Substitutions in a minibinder against a Porphyromonas sensory transduction regulator

Target, the sensory transduction regulator from Porphyromonas (possibly a single domain of it): MSLFDRFTKKENKTFAPSSVLPAIIETLNQAGYKAQRDTDVCVVYDDDGLYCYFWYSERDPEFLLAQVCFQRETIPTGSELLLHQVCAKVNASQKAGKAYIDEKGDLMLTVEALIPSGSPIDRLALHMAKALAAATAFFYFTYRDLTGDKTE

Starting minibinder: MSSKYPPLNEPGIRAIDAALLYMAKKFFDSPEEFREFLKETGQLHEYEEFLEALKKYGLSYEEMLEKRVKR

The predicted pose of the binder on its target:
């Protein structure tokens, strides 16, 4: 058990599967993220202009996904191999954030969590949002470092 | 969700520019603070990229600083 784990485990709330997305919305809004329900399995939130999502299905109740997407059209052409290299560096160095290029060519940044019964969903969602933000920043600097600041 | 300004990760904004603008807004209280961070970390050239991104998309720093997520 890490020191961080001991610090963060003072109190836990239990959430039924039907209460997971409502709890995430409430917690994100209390932190100022302007979150709202997008579908019955999805919450959208505004993280300082970046639109991000939490995905949760009661049919897969122990899995929670946070993500942000940058569409293929917004990514520099001719850079596919480089982008895979950047994603590999993000995946190797970031504690929770993951990056990949999906089959449509979109850049996906994700944070995934297994949430067994008793998981502190409200606190976990805030940590996941912060990890997603950190991964986005790390992706930017890694991309700039690998391109040598001379190409777009 | 409704905003006067489109989200940074929309199709009309290059992903690299979006990430840069987001980072500047997310982690810093002023352009001076952002510039100082870039200077201290040896990345001052990124400040010119930031200014160019603001100009490219018709944004002002004030518009980017509208109500930040509170902690």
């Amino acid at each position: 058990m890490s020191l961080f784990d001991r610090f963060t485990k003072k109190e836990n709330k239990t959430f039924a599967p039907s209460s997971v997305l409502p709890a995430i919305i409430e917690t994100l809004n209390q932190a100022g993220y302007k979150a709202q329900r997008d579908t019955d399995v999805c919450v959208v939130y505004d993280d300082d202009g970046l639109y991000c999502y939490f995905w949760y299905s009661e049919r897969d109740p122990e899995f929670l996904l946070a993500q942000v997407c940058f569409q293929r059209e917004t990514i520099p052409t001719g850079s596919e191999l480089l982008l895979h290299q950047v994603c590999a560096k993000v995946n190797a160095s970031q504690k929770a954030g993951k990056a990949y290029i999906d089959e449509k060519g979109d850049l996906m940044l994700t944070v995934e969590a297994l949430i067994p019964s008793g998981s502190p969903i409200d606190r976990l969602a805030l940590h996941m949002a912060k990890a997603l933000a950190a991964a986005t920043a790390f992706f930017y600097f890694t991309y700039r470092d690998l391109t040598g600041d001379k190409t777009e | 969700m409704s905003s006067k300004y489109p989200p940074l990760n929309e199709p009309g904004i290059r992903a690299i520019d979006a990430a840069l603008l987001y980072m500047a807004k997310k982690f810093f209280d002023s352009p001076e603070e952002f510039r100082e961070f870039l200077k201290e970390t040896g990345q001052l050239h990124e400040y010119e990229e930031f200014l160019e991104a603001l100009k490219k998309y018709g944004l002002s720093y004030e518009e980017m600083l509208e109500k930040r997520v509170k902690r």

All structures and binding effects described here are computed, and it would take experiments to confirm them.

What happens with I16A, which shortens a side chain in the binder's first helix that rests against target Y140 and Y143?

Prediction: The variant ranks far lower than the starting sequence, which remains the working design. No reliable bound arrangement emerges. Alanine is probably too small to cover the two aromatic rings.

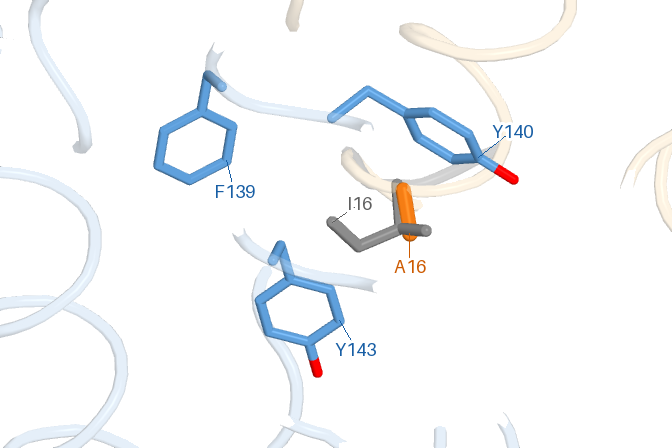
I16A overlaid on the earlier pose near target F139, Y140 and Y143, with the old side chain gray, the new one orange and target residues blue. Only one of the repeated predictions is pictured each time, with dashes for its possible hydrogen bonds; the description keeps to bonds found in a majority of the models.

How do N9W, Y22F and M23F fare together? Binder loop residue N9 touches target L50, Y51 and F70 and hydrogen-bonds to the backbone of Y51 and C69. In the first helix, Y22 hydrogen-bonds to target D47 and meets D48, L50, A133 and T136, while M23 lies against target A137, Y140 and F141.

Prediction: They are expected to impair binding severely and are dropped. The binder cannot be placed with confidence. Tryptophan may be unable to replace asparagine's hydrogen bonds, but no single substitution can be blamed.

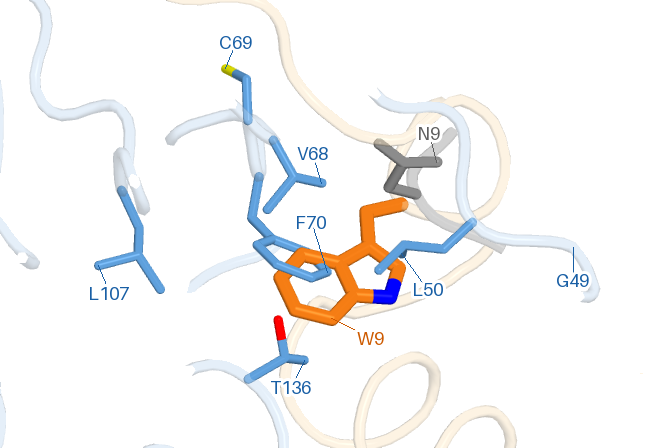
N9W overlaid on the earlier pose, near target L50, V68, C69 and F70.

What does V69K do in the binder's tail, where valine touches target G32 and D48 and its backbone hydrogen-bonds to D48?

Prediction: The ranking is about the same, and V69 stays. Lysine finds no lasting partner despite the target's nearby acidic residues, which suggests that these tail contacts contribute little.

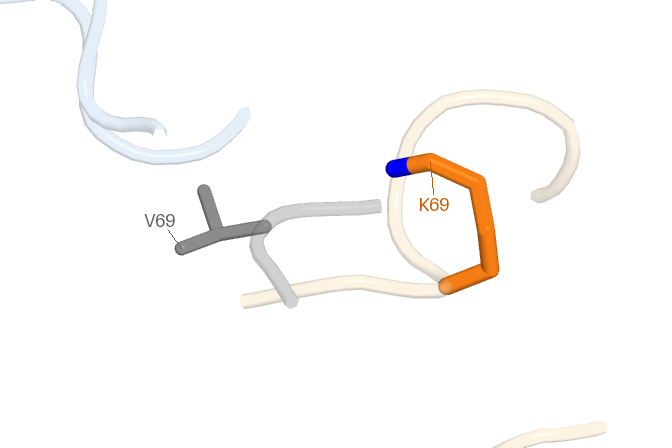
V69K with the old binder overlaid on the new pose and no target residue close enough to draw.

What follows from A19I, at a first-helix position where alanine touches target Y140?

Prediction: This variant ranks far higher and becomes the working design. I19 reaches target F70 and T136 as well as Y140. Elsewhere, binder K26 gains target A133, while binder N9 stops resting against target Y51. The larger nonpolar side chain probably fills space that alanine leaves empty between the target's aromatic rings.

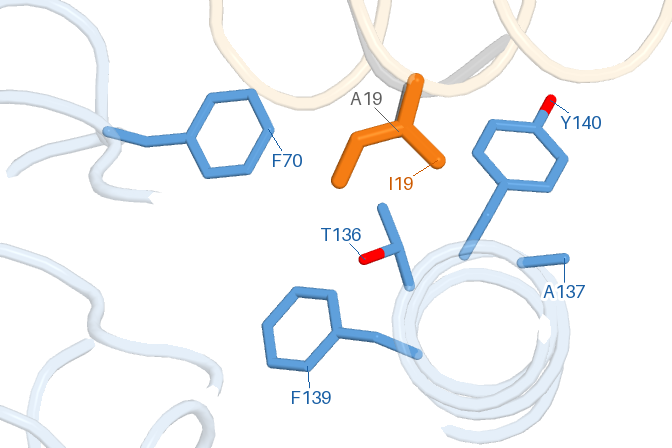
A19I among target F70, T136, A137, F139 and Y140.

What if I16P, Y22F and H45E are combined? Binder I16 contacts target Y140 and Y143, binder Y22 hydrogen-bonds to target D47 amid D48, L50, A133 and T136, and H45 in the binder's third helix touches target K150.

Prediction: Binding is essentially unchanged in the model, and none is kept. P16 retains both target tyrosines and adds P76. F22 loses the hydrogen bond and target T136, E45 forms a salt bridge with target R144, and binder E46 loses its hydrogen bond to target Y140. Proline often fits near the start of a helix and may cover surface that alanine cannot, although gains and losses could also be cancelling.

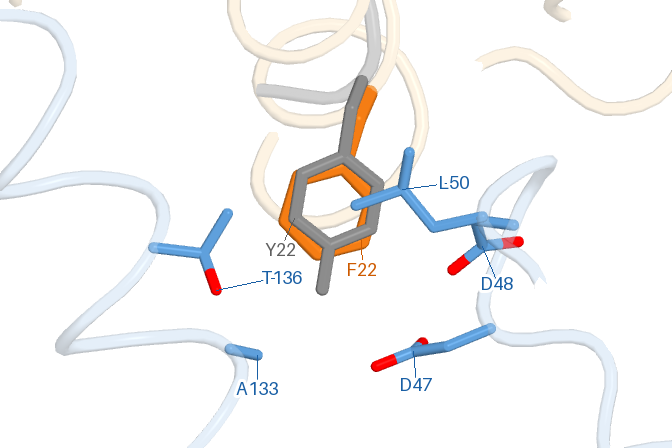
Y22F beside target D47, D48, L50, A133 and T136.

How does A18V affect the first helix, where alanine only grazes target F70?

Prediction: It ranks far lower, so A18 is retained. Valine makes fuller contact with F70, but binder N9 loses its hydrogen bond to target C69, and binder P11 and K26 part from target Q71 and A133, respectively. The added bulk plausibly nudges the helix and the preceding loop out of position.

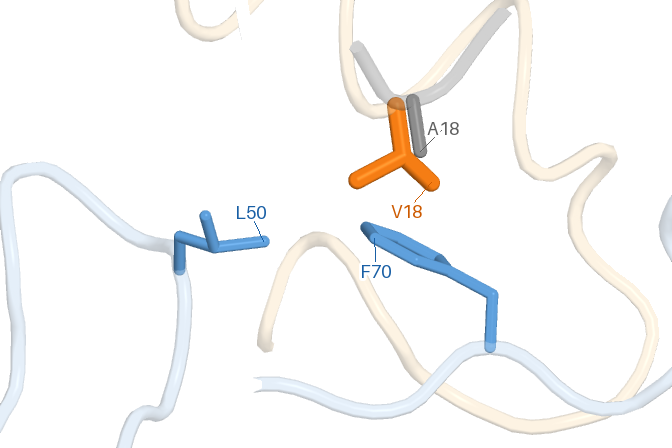
A18V next to target L50 and F70.

What is the effect of L20A, which trims a first-helix leucine lying against target Y140?

Prediction: The substitution is predicted to impair binding greatly and is set aside. Alanine still touches Y140, and binder I19 gains target F139. However, binder Y22 and F27 lose target A133, and binder L38 loses target F141. Leucine may therefore brace the binder's helices so that other side chains meet the target.

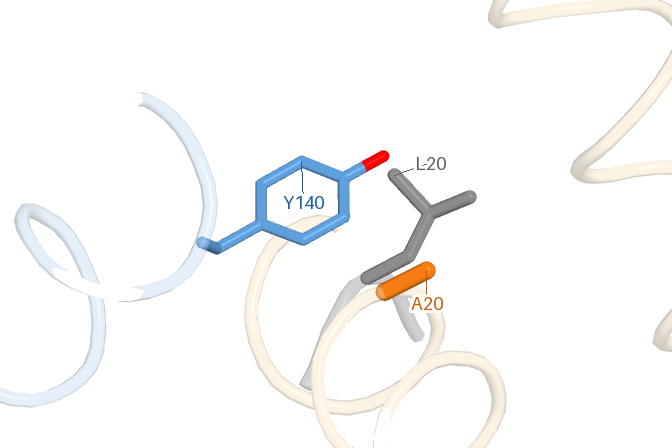
L20A beside target Y140.

Does V69H matter, given that this tail valine now touches target G32, Y33, D47 and D48 and has a backbone hydrogen bond to D48?

Prediction: The variant ranks about level with the working design, which keeps valine. Histidine makes no persistent contact with the target, again suggesting that the tail's hold is dispensable.

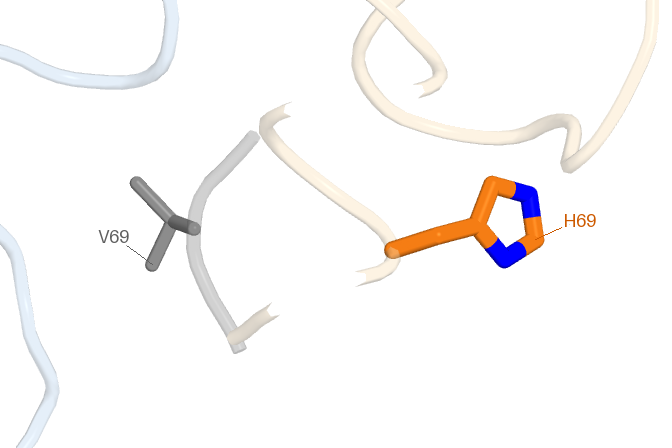
V69H with the old binder superimposed on the new pose and no target residue within drawing range.

What comes of M23I, where the first-helix methionine lies across target A137, Y140 and F141?

Prediction: It ranks higher and is carried forward. Isoleucine touches the same residues, while binder E49 gains a salt bridge to target R144 and binder V69 loses target Y33. The local contacts do not explain the gain, though a less flexible side chain may give up less freedom on binding.

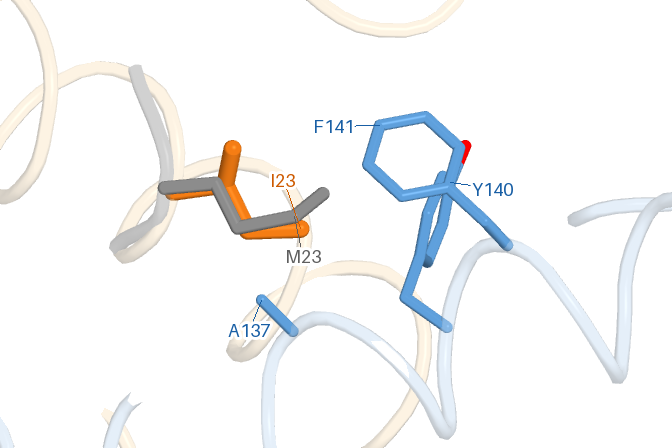
M23I against target A137, Y140 and F141.

How does R14P fare in the loop just before the first helix, where arginine lightly brushes target T74 and P76?

Prediction: The variant ranks lower, and arginine stays. Proline only skims T74. Binder F37 gains target F141, but binder M1 loses target Y51 and binder E49 loses target R144, salt bridge included. Proline's constrained backbone may alter how the binder sits.

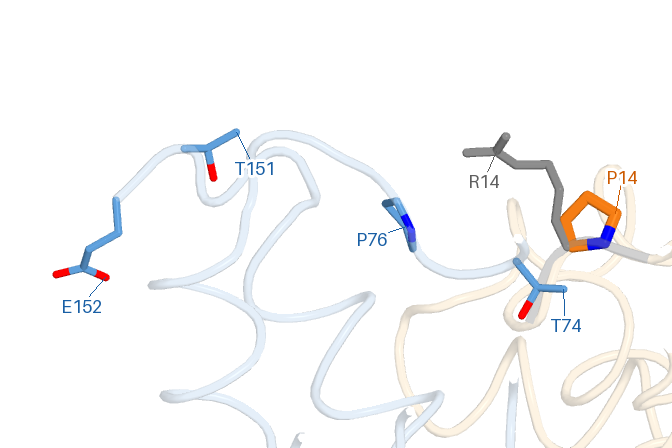
R14P near target T74, P76, T151 and E152.

What do P7A, L8Y and I13H do to the binder's opening loop? P7 rests on target Y51, L8 touches target G49 and shares a backbone hydrogen bond with it, and I13 has marginal contact with target T74.

Prediction: Together they are predicted to impair binding, and the working design stands. Neither A7 nor Y8 stays in contact with the target, and H13 remains marginal. Release of this stretch of loop probably outweighs the contacts gained by binder F37 and V69 with target F141 and Y33, though the substitutions cannot be judged separately.

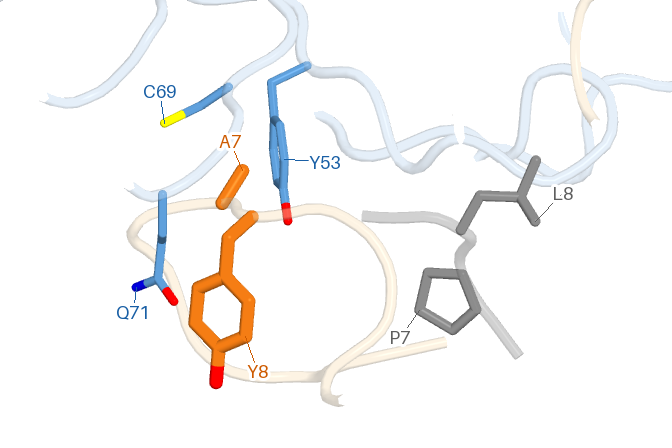
L8Y and P7A with the old binder overlaid on the new pose, near target Y53, C69 and Q71.

What about R14M, L38R and R68M together? Binder R14 brushes target T74 and P76, L38 in the second helix leans on target F141, and R68 in the tail just reaches target D48.

Prediction: The combination ranks far lower and is discarded. The binder shifts, with M14 against target T74, I75 and P76, M68 against target A133 and A137, and R38 without a stable partner. Binder K26, F27 and Q43 no longer rest against target D47, A133 and F141, respectively. A charge beside F141 may be unfavorable, or the methionines may encourage a different placement.

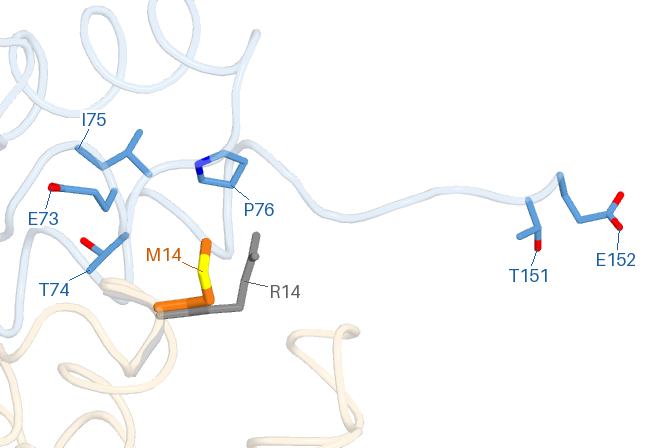
R14M near target E73, T74, I75 and P76.

How does the design respond to Y22H, K25V and Q43R? Binder Y22 hydrogen-bonds to target D47 and touches D48, L50, A133 and T136. K25, a helical turn further on, meets target D48, and Q43 in the third helix meets target F141.

Prediction: The set is predicted to improve binding, and all three enter the working design. H22 hydrogen-bonds to the backbone of target D47 and keeps D48 and L50, while V25 still touches D48. R43 keeps target F141 and adds a salt bridge to D145. Binder F37 replaces L38 against F141, and binder K26 and E49 lose some contact with target D48 and R144. The new charge pair is a plausible contributor, but its effect is not isolated.

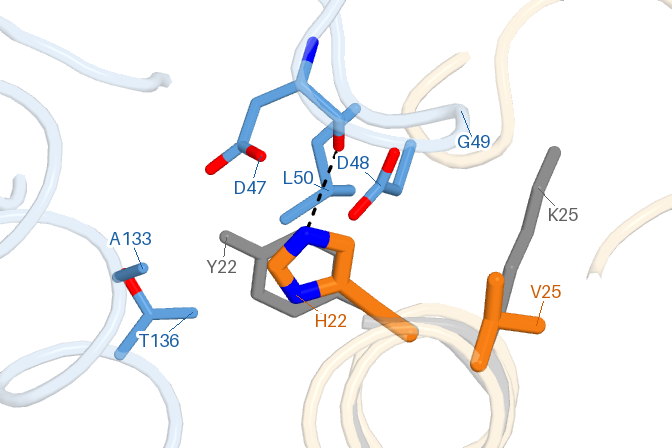
Y22H and K25V near target D47, D48, G49, L50, A133 and T136.

What results from N9T, F37V and R71M? Binder N9 touches target L50 and F70 and hydrogen-bonds to the backbone of Y51 and C69. F37 in the second helix contacts target F141, and the terminal R71 has no regular partner.

Prediction: This variant ranks lower and is not adopted. T9 keeps target L50, F70 and the bond to Y51 but loses the bond to C69. V37 leaves the interface, and M71 only grazes target A31 and K130. Binder L8 gains target L50, while binder K26 loses close contact with target D47 and A133. Threonine may be too short to bridge the two target strands, although the lost aromatic contact could matter too.

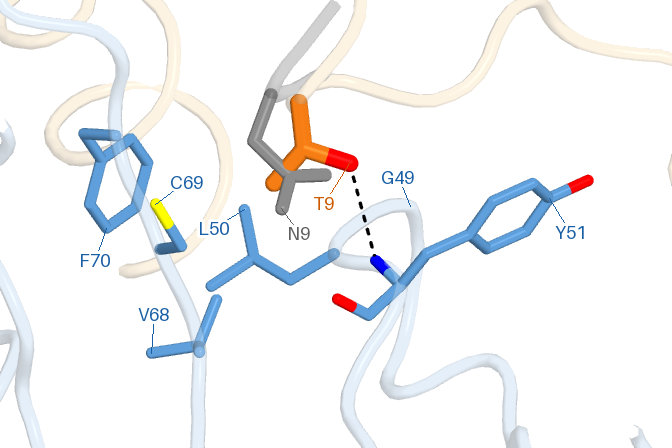
N9T beside target L50, Y51, C69 and F70.

Where does V69A rank, given that the tail valine touches target Y33 and D48 and hydrogen-bonds to D48 through its backbone?

Prediction: There is no appreciable change, and valine remains. Alanine preserves the hydrogen bond and touches target G32 and Y33, while binder V25 loses target D48. As with lysine and histidine, the choice of side chain here seems to matter little.

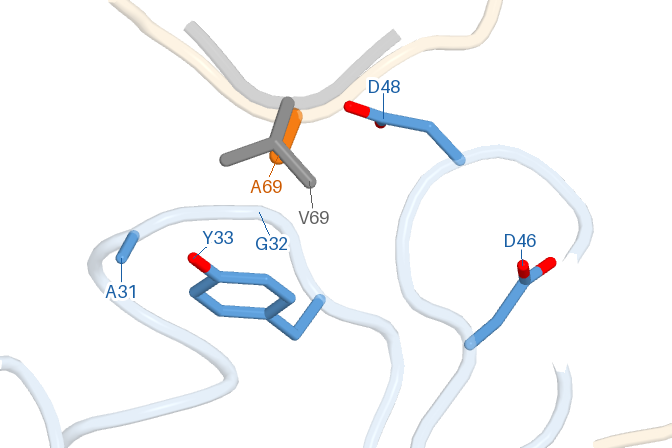
V69A near target A31, G32, Y33, D46 and D48.

What does K67T change in the binder's fourth helix, where lysine makes glancing contact with target K34?

Prediction: The ranking holds roughly steady, so K67 is kept. Threonine meets K34 just as lightly. The position is probably too peripheral for the removal of a like charge to count.

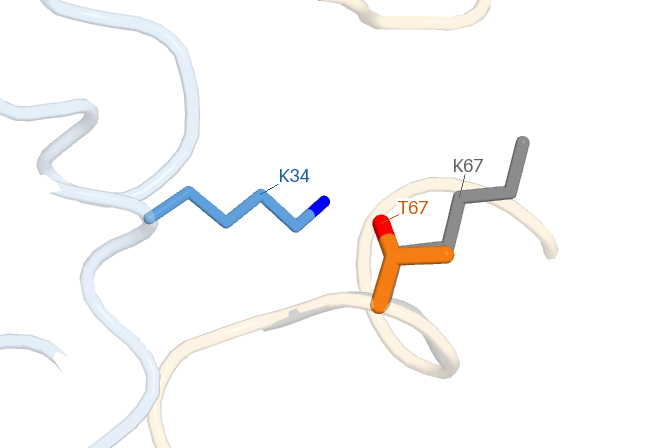
K67T beside target K34.

How does H22F compare, when the first-helix histidine hydrogen-bonds to the backbone of target D47 and touches D47, D48 and L50?

Prediction: The two rank about equally, and histidine stays. Phenylalanine gives up the hydrogen bond but adds target A133 and T136, while binder K26 trades contact with target A133 for D48. Broader nonpolar contact may compensate for the lost polar one.

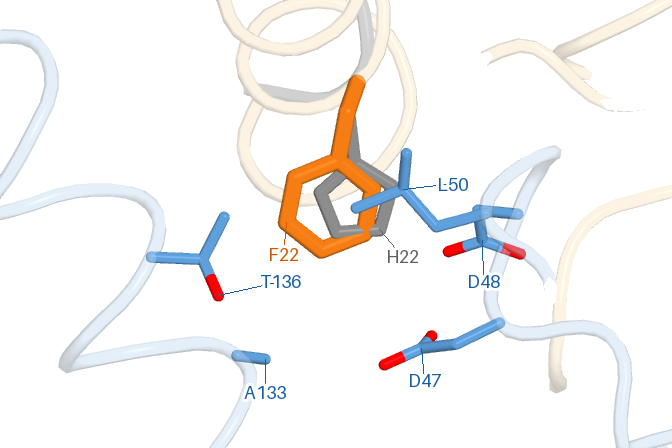
H22F among target D47, D48, L50, A133 and T136.

The best design overall carries A19I, Y22H, M23I, K25V and Q43R. It ranks far higher than the start, and its interface is predicted with confidence.

Final sequence: MSSKYPPLNEPGIRAIDAILLHIAVKFFDSPEEFREFLKETGRLHEYEEFLEALKKYGLSYEEMLEKRVKR

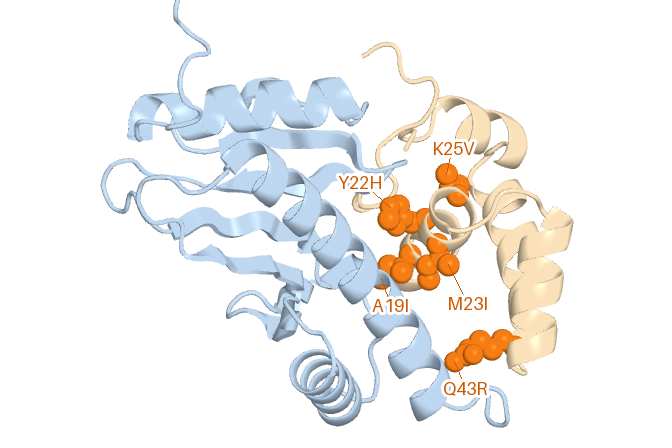
The whole final complex, with the target pale blue, the binder pale orange and side chains that differ from the start as orange spheres.

What does this target want from a binder?

The predictions favor a nonpolar face on the first helix against target F70, T136, A137, Y140, F141 and Y143. Isoleucine at binder position 19 gives the largest gain from a single substitution, and isoleucine at 23 adds to it. Positions 16 and 20 need more than alanine, with isoleucine and leucine serving well, whereas position 18 favors alanine over the bulkier valine.

Around this core, the predictions favor an opening loop held in place by binder P7, the backbone of L8 and an asparagine at 9 that bridges target Y51 and C69. Position 22 accepts several ring-bearing side chains. The best design also sets binder F37 against target F141 and matches charges: binder K26 with target D47 and D48, binder R43 with target D145, and binder E46 and E49 with target R144. None of these pairings is tested alone.

The predictions argue against proline at binder position 14 and, less specifically, against combinations that loosen the opening loop or remove nonpolar side chains facing target F141. The substitutions tried at binder positions 67 and 69 make little difference.